Side-chain swaps in a nanobody directed at an alphaproteobacterial toxin

The surface covered by the nanobody was a largely helical face of its target, a toxin from Alphaproteobacteria, together with a loop near the N-terminus and a small piece of strand. Aliphatic and aromatic side chains lay there among polar and charged ones.

Target sequence: MPVKRTPQAEADLINIFLESAQRFGTKQAEIYAAKLSACFELLETMPSMARERLEISPPVRVHFHGSHVIVYAVEGDDILLLRVLHERRDWERELQ

Starting nanobody (VHH) sequence: QLQLVESGGGLVQAGGSMRLSCAASGTGIVLAMGWHRQAPGKQRELVARIYKDTTTYDDSVKGRFTISRDNTKNTVYLQMNSLKVEDTAVYYCAAAGIPRGGGLPLRLYWGQGTQVTVSS

This is the structural model for those sequences.
């Protein structure tokens, strides 16, 4: 089953992919997309590996991968992707 | 597997018009569609892209080209007006999508290309 994601997370992923393809070419974009997908699978197996960020309301979990920050919530034994944002952005402010 | 089939290319005189079509078929979820072009000796470059209500155009084609999409047919169109010799290229349809039965990752799918030649 595909990883669960909000519409905003899906748009984030599409934008990352298309920008990467434009800047670095199709092959590199697909390689990075595969690495992100593997990261989501890892998070699904260990949903609590990232600590809950209580300073953000509502609380979320944050995992860094490559140049991006994966923002997710735990739903039972699974995860829900909330956002995938560039690490150089002020992502903490964007989550508030 | 998603397959993309372009049609509508050919020879046209400068100042003329042409419409390209691209139909996506097969398995998978098509999210974004668009057109790229490659002139001899140049890199493939984006011409236009459409995702939901958002369109993006290269500056060289704004006001002359219009991208549109029929989601019921998974078909994207490129209406090209006021064509210039500089528009001569192979035009490739592109789609970003999710393969059938899989989640991520996204994949980029390409058509075989259609030649557009603009003569002076």
């Amino acid at each position: 089953m595909p990883v669960k994601r909000t519409p905003q997370a899906e748009a984030d992923l599409i934008n990352i992919f298309l920008e990467s393809a434009q800047r670095f070419g199709t092959k590199q974009a697909e390689i990075y997309a595969a690495k992100l997908s593997a990261c989501f699978e890892l998070l699904e197996t260990m949903p609590s590996m990232a600590r809950e960020r209580l300073e953000i309301s509502p609380p979320v979990r944050v995992h860094f991968h490559g140049s991006h920050v994966i923002v997710y919530a735990v739903e039972g034994d699974d995860i829900l992707l909330l956002r995938v944002l560039h690490e150089r952005r002020d992502w903490e402010r964007e989550l508030q | 597997q998603l397959q993309l089939v372009e049609s509508g290319g050919g020879l046209v005189q400068a100042g003329g018009s042409m419409r390209l079509s691209c139909a996506a078929s097969g398995t998978g979820i098509v999210l974004a569609m668009g057109w790229h072009r490659q002139a001899p000796g140049k890199q493939r470059e984006l011409v236009a892209r459409i995702y939901k209500d958002t369109t993006t155009y290269d500056d060289s084609v704004k006001g002359r080209f219009t991208i549109s999409r029929d989601n019921t047919k998974n078909t994207v169109y490129l209406q090209m007006n006021s064509l210039k010799v500089e528009d001569t290229a192979v035009y490739y349809c592109a789609a970003a999508g999710i393969p059938r039965g899989g989640g991520l990752p996204l994949r980029l799918y390409w058509g075989q290309g259609t030649q557009v030649t603009v003569s002076s």

All structures and binding effects described here were computed, and only experiments could confirm them. Residues are numbered sequentially along each chain, without an antibody numbering scheme. Each step was made on the baseline, meaning the best design up to that point, and was compared with it.

The first step combined R49K and Y51F in CDR2, and the variant ranked worse than the starting design. Binder Arg49 had rested against target Leu18, and binder Tyr51 against target Ile14. After the swaps, the nanobody could not be placed on the toxin with confidence. Both changes were conservative, one keeping a positive charge and the other an aromatic ring, and their effects could not be separated. Neither was kept.

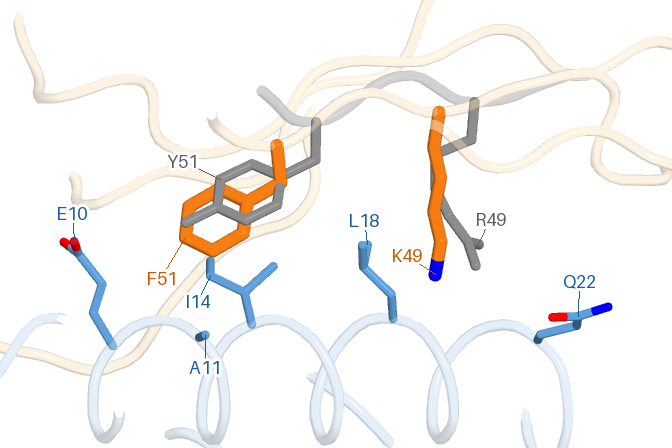
R49K and Y51F near target Glu10, Ala11, Ile14, Leu18 and Gln22, with old side chains in gray, new ones in orange and target residues in blue. Each close-up shows one of several predicted models, with close polar atoms joined by dashes; a bond that most other predictions lack is treated as absent in the text.

Y51I ranked about the same as the baseline. Isoleucine lay against target Ile14 as tyrosine had, although binder Leu106 lost its own contact with that residue. An aromatic ring therefore seemed unnecessary at position 51. The starting design remained the baseline.

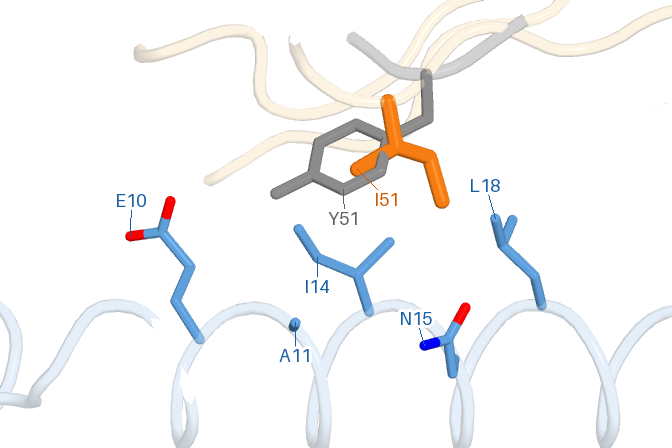
Y51I beside target Glu10, Ile14, Asn15 and Leu18.

With L106W in CDR3, the nanobody was predicted to bind more weakly. Leucine had sat against target Ile14 and Phe17, about one helical turn apart, whereas the tryptophan variant had no reliable binding geometry. The indole may have been too bulky for this hydrophobic spot, and the swap was dropped.

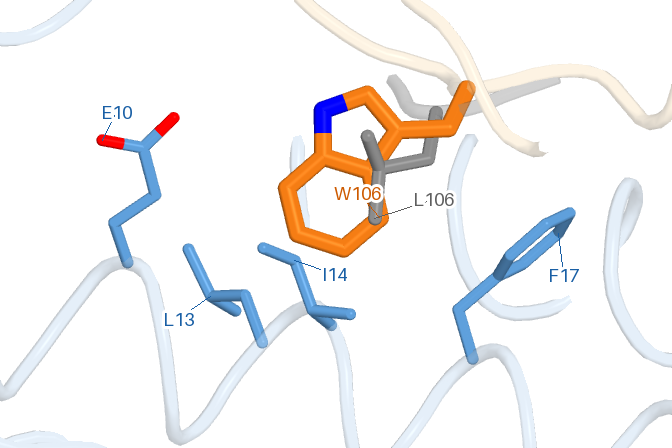
L106W with target Glu10, Leu13, Ile14 and Phe17.

Y51Q left the ranking essentially unchanged. The packing of tyrosine against target Ile14 gave way to a hydrogen bond from glutamine to target Asn15. The polar contact may have compensated for the nonpolar one, which suggested that this position could use either neighbor on the helix. The baseline kept its tyrosine.

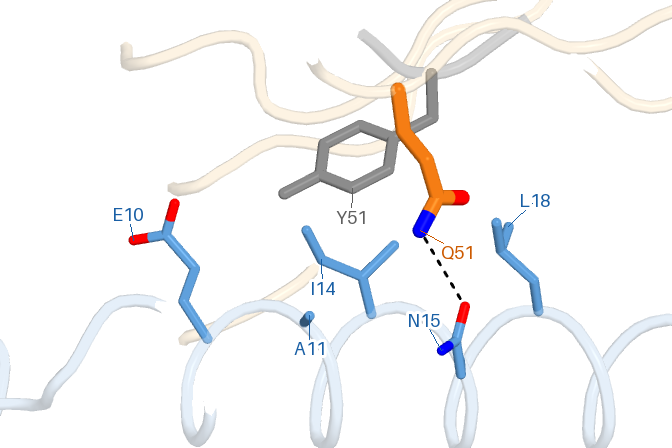
Y51Q beside target Ile14, Asn15 and Leu18.

The next step, R49F, ranked worse and was set aside. Arginine had packed against target Leu18, but with phenylalanine no dependable complex emerged. A more hydrophobic side chain was evidently not enough, even opposite a leucine. The reach, flexibility or guanidinium group of arginine may have mattered.

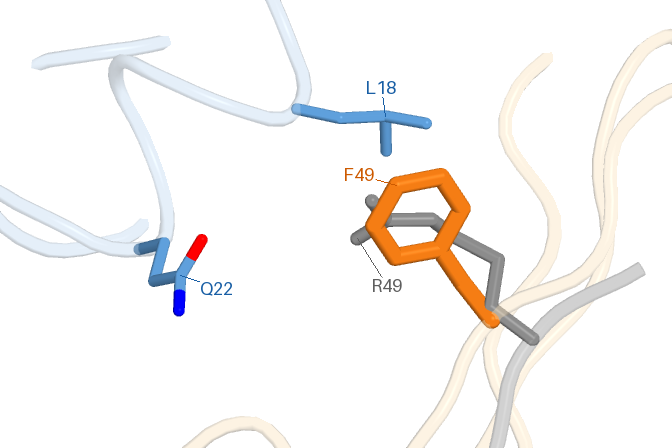
R49F with target Leu18 and Gln22.

L104S made no appreciable difference to predicted binding. Leucine had packed against target Leu13 and Phe40, with its backbone hydrogen-bonded to target Ser37. Serine only grazed Ser37, and binder Arg107 also stopped packing against target Glu30. The contacts did not explain why these losses cost so little. The swap was not carried forward.

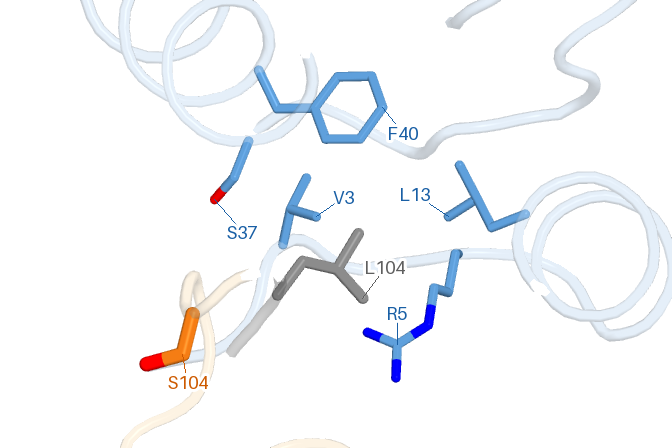
L104S among target Val3, Arg5, Leu13, Ser37 and Phe40.

The L108K variant was predicted to bind more weakly. Binder Leu108 had covered target Phe17 and Thr26 while its backbone formed a hydrogen bond with target Glu30. Lysine left the position of the nanobody uncertain, plausibly because a charged group is costly to bury against a mostly nonpolar patch. Leucine was retained.

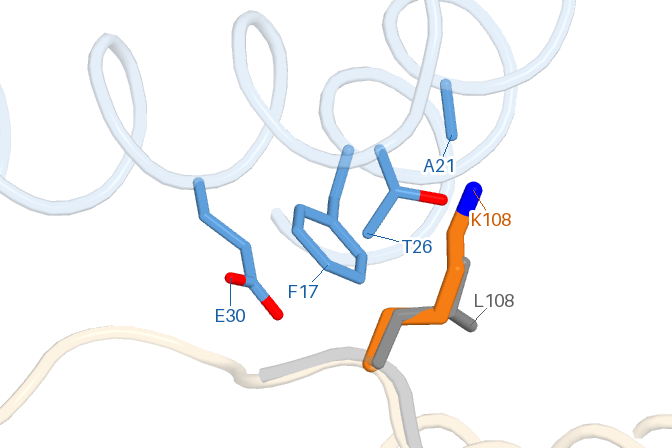
L108K, with the variant laid onto the baseline pose, near target Phe17, Ala21, Thr26 and Glu30.

L104R also ranked worse and was discarded. In place of the leucine contacts with target Leu13 and Phe40, there was no convincing bound arrangement. Since the small, polar serine had been tolerated, the likelier difficulty was the length or charge of arginine, particularly with target Arg5 nearby.

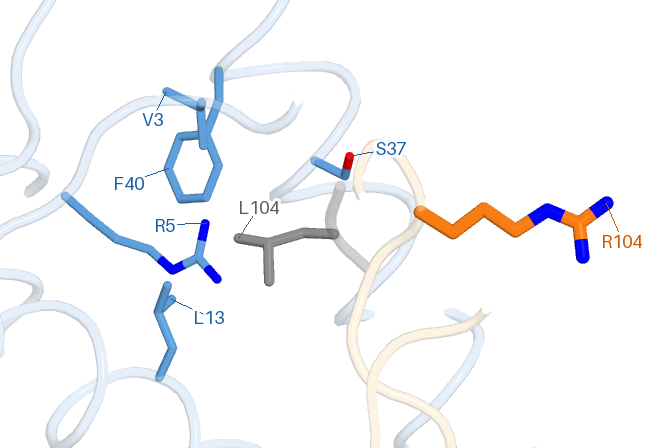
L104R, with the variant superimposed on the baseline pose, among target Val3, Arg5, Leu13, Ser37 and Phe40.

I98L, in CDR3, ranked better and became the new baseline. Isoleucine had only brushed target Arg5, and leucine made similarly light contact with Arg5 and Glu10. Elsewhere, binder Leu104 lost its backbone hydrogen bond to target Ser37, and binder Arg107 its packing against target Glu30. These changes did not account for the gain. Moving the side-chain branch away from the backbone may have let the loop settle differently.

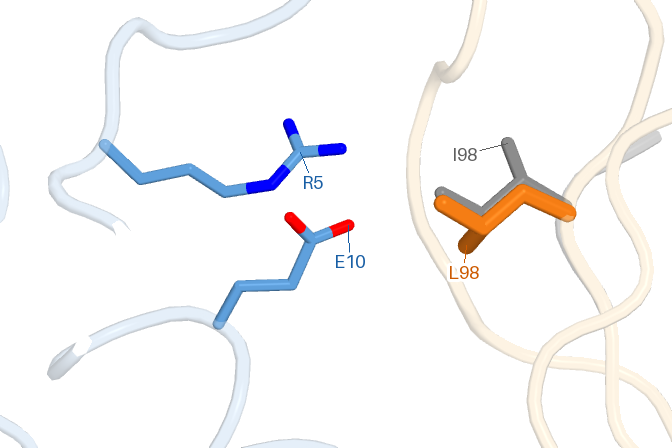
I98L with target Arg5 and Glu10.

On this baseline, L104Y was predicted to bind more weakly. Leucine had been touching target Val3, Arg5, Leu13 and Phe40, whereas tyrosine met Leu13 and Ser37. Binder Tyr51 gained a hydrogen bond to target Glu10, but CDR3 lost the backbone hydrogen bond from its Gly102 to target Arg5, the packing of its Leu106 against target Leu13, and the salt bridge from its Arg107 to target Glu30. The large ring appeared to displace the surrounding loop, and the swap was not kept.

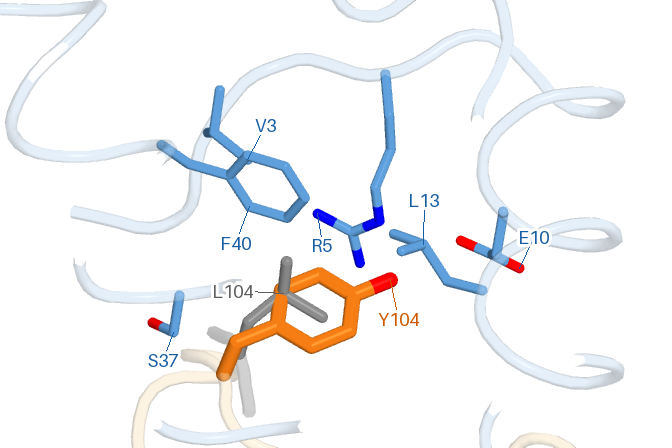
L104Y among target Val3, Arg5, Glu10, Leu13, Ser37 and Phe40.

Y51I and P105H were then made together, giving a design predicted to bind more tightly. Position 51 kept its contact with target Ile14. Binder Pro105 had lain against target Ala33, Ala34 and Ser37, and histidine kept the latter two while adding a hydrogen bond to Ser37. Binder Leu104 regained its backbone bond to Ser37, and binder Arg107 its packing against target Glu30. In exchange, binder Gly102 lost its bond to target Arg5, and binder Leu104 and Leu106 drew away from target Leu13. Hydrogen bonding at Ser37 was a plausible source of the gain, as Y51I had been neutral earlier, but neither swap was tested alone on this baseline. Both were carried forward.

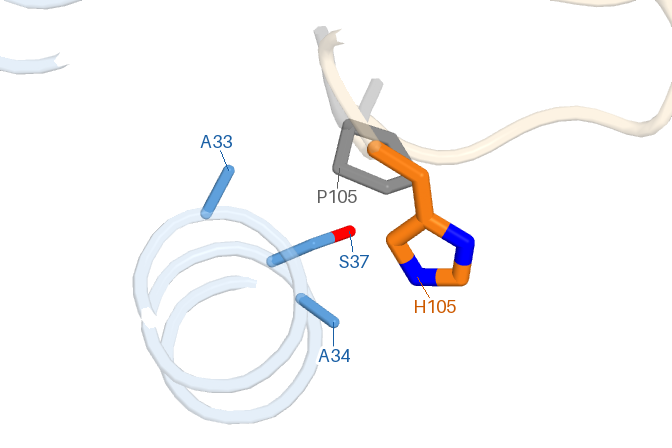
P105H beside target Ala33, Ala34 and Ser37.

The pair L104T and H105F ranked far worse. Binder Leu104 had contacted target Val3, Arg5 and Phe40, and both its backbone and binder His105 had hydrogen-bonded to target Ser37. The variant had no trustworthy placement on the toxin. Threonine offers less nonpolar reach than leucine, and the phenylalanine ring lacks the hydrogen-bonding nitrogens of histidine, so either could have contributed. The baseline stood.

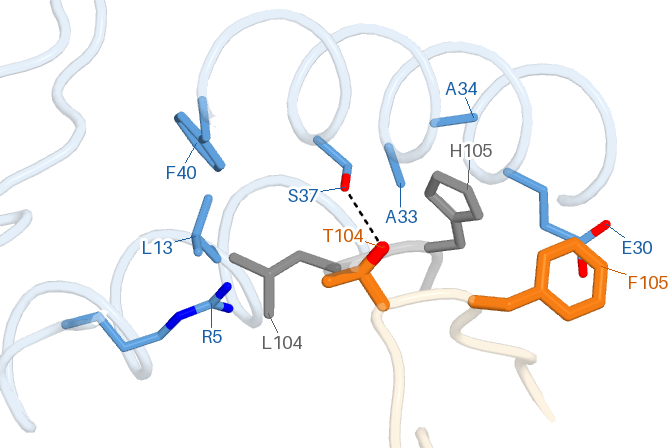
L104T and H105F with target Arg5, Leu13, Ala34, Ser37 and Phe40.

H105N ranked better and was adopted. Histidine had packed against target Ala34 and Ser37, while asparagine packed against Ala34 alone and preserved the hydrogen bond to Ser37. Because no contact was added, the advantage may have been one of fit, with a compact amide supplying the bond more comfortably against a helix face of small residues.

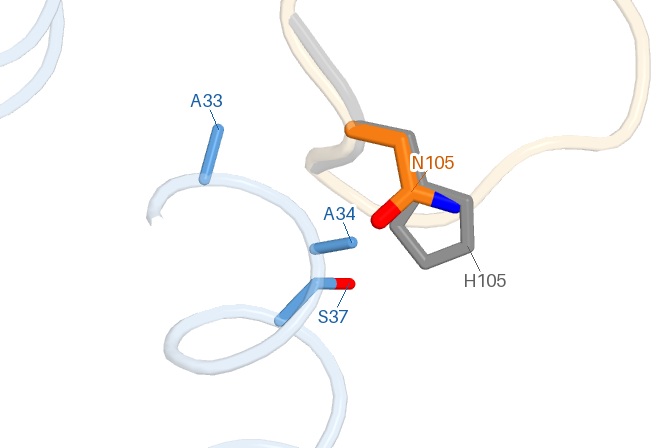
H105N beside target Ala33, Ala34 and Ser37.

Weaker binding was predicted for L108W. Tryptophan preserved the contacts of leucine with target Phe17 and Thr26 and the backbone bond to Glu30, and it also reached target Leu18. Binder Leu104, however, lost touch with target Val3. The added bulk may have shifted the loop enough to outweigh the extra contact, and the swap was dropped.

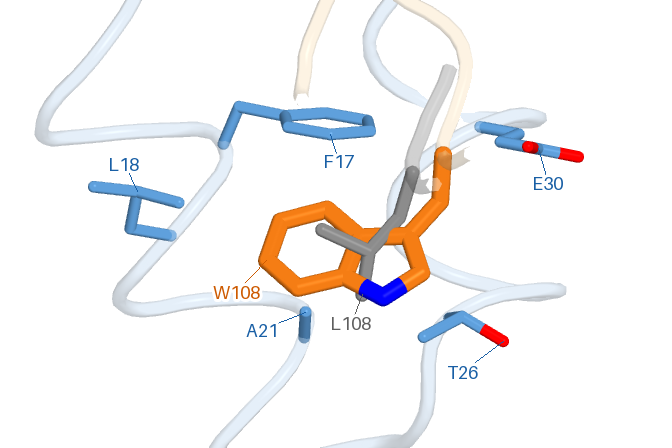
L108W with target Phe17, Leu18, Ala21, Thr26 and Glu30.

N105D was predicted to bind far more weakly. Asparagine had touched target Ala34 and hydrogen-bonded to Ser37, but aspartate held no consistent contact with the toxin. The two side chains are nearly identical in shape, which pointed to chemistry: aspartate lacks the amide hydrogen-bond donor, and its negative charge is costly to remove from water. Asparagine stayed.

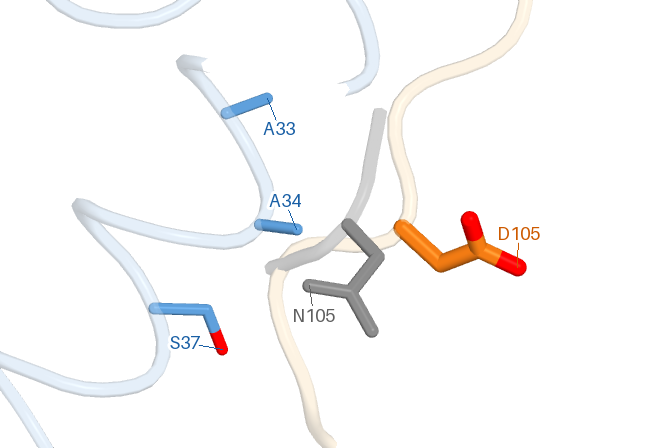
N105D beside target Ala33, Ala34 and Ser37.

With L108Q, the design ranked far worse. Glutamine still met target Thr26, but both the packing against Phe17 and the backbone hydrogen bond to Glu30 disappeared. A polar amide was probably a poor cover for the aromatic ring, and without that support the backbone may have slipped. The baseline was unchanged.

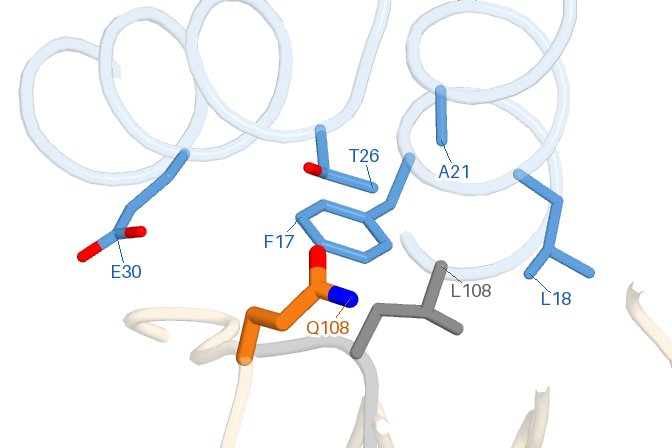
L108Q with target Phe17, Leu18, Ala21, Thr26 and Glu30.

Combining L104I with L108V gave a variant that ranked far worse. Binder Leu104 had nestled against target Pro2, Val3, Arg5 and Phe40, and binder Leu108 against target Phe17 and Thr26, each also making a backbone hydrogen bond. No well-defined complex was obtained after the swaps. Both replacements were hydrophobic, but they branch next to the backbone and valine is shorter, so shape may have been the problem. The loss could not be assigned to either swap, and neither was kept.

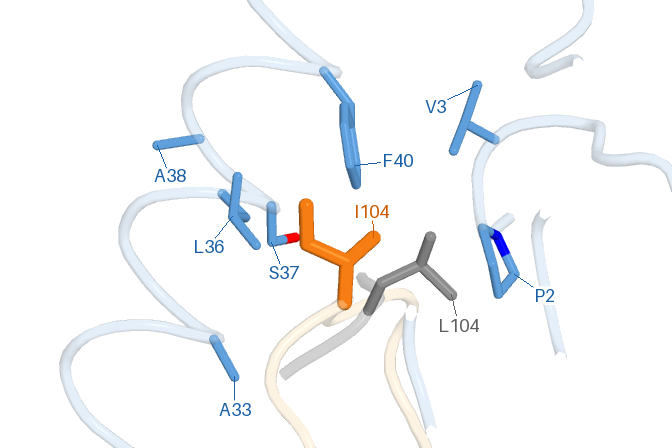
L104I, with the variant laid onto the baseline pose, near target Pro2, Val3, Ser37 and Phe40.

The best design overall was the baseline reached with H105N, which differed from the start by Y51I, I98L and P105N. It ranked far better than the starting design, and its interface was predicted with moderate confidence.

Final nanobody sequence: QLQLVESGGGLVQAGGSMRLSCAASGTGIVLAMGWHRQAPGKQRELVARIIKDTTTYDDSVKGRFTISRDNTKNTVYLQMNSLKVEDTAVYYCAAAGLPRGGGLNLRLYWGQGTQVTVSS

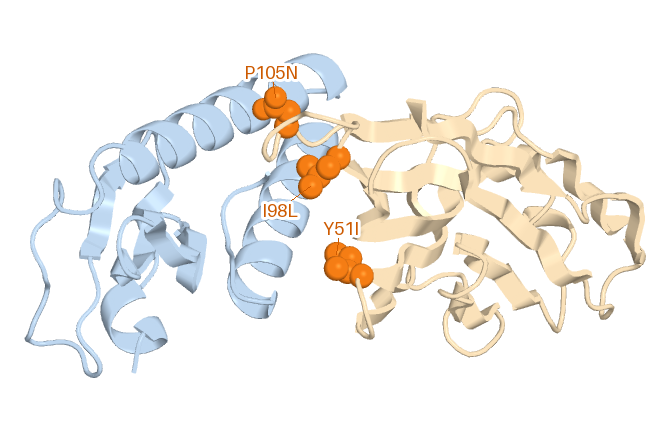
The whole final complex, with the target in pale blue, the binder in pale orange and the side chains that differ from the start as orange spheres.

Taken together, the predictions favored an interface carried mainly by binder residues 104 to 108 of CDR3. Leucine was the best-supported choice at 104, facing target Phe40 and the N-terminal loop, and at 106 and 108, which joined binder Ala96 around target Phe17. Backbone hydrogen bonds from 104 and 108 tied this stretch to target Ser37 and Glu30, and binder Arg107, which was never varied, added a salt bridge to Glu30. At 105 the predictions favored a small, neutral side chain able to hydrogen-bond to target Ser37, and at 98 they preferred leucine to isoleucine. Outside CDR3, binder Arg49 was best left against target Leu18, while position 51, which shared target Ile14 with binder Leu31, accepted tyrosine, isoleucine or glutamine.

The binder changes to avoid, by the same predictions, were large aromatic rings at 104, 106 and 108, phenylalanine at 49, positive charge at 104 or 108, aspartate at 105, glutamine at 108, and β-branched residues at 104 and 108 together. Serine was tolerated at 104 in the starting design, so excess bulk there seemed more harmful than too little. The modelled surface favored closely fitting aliphatic side chains and well-placed neutral hydrogen bonds over added size.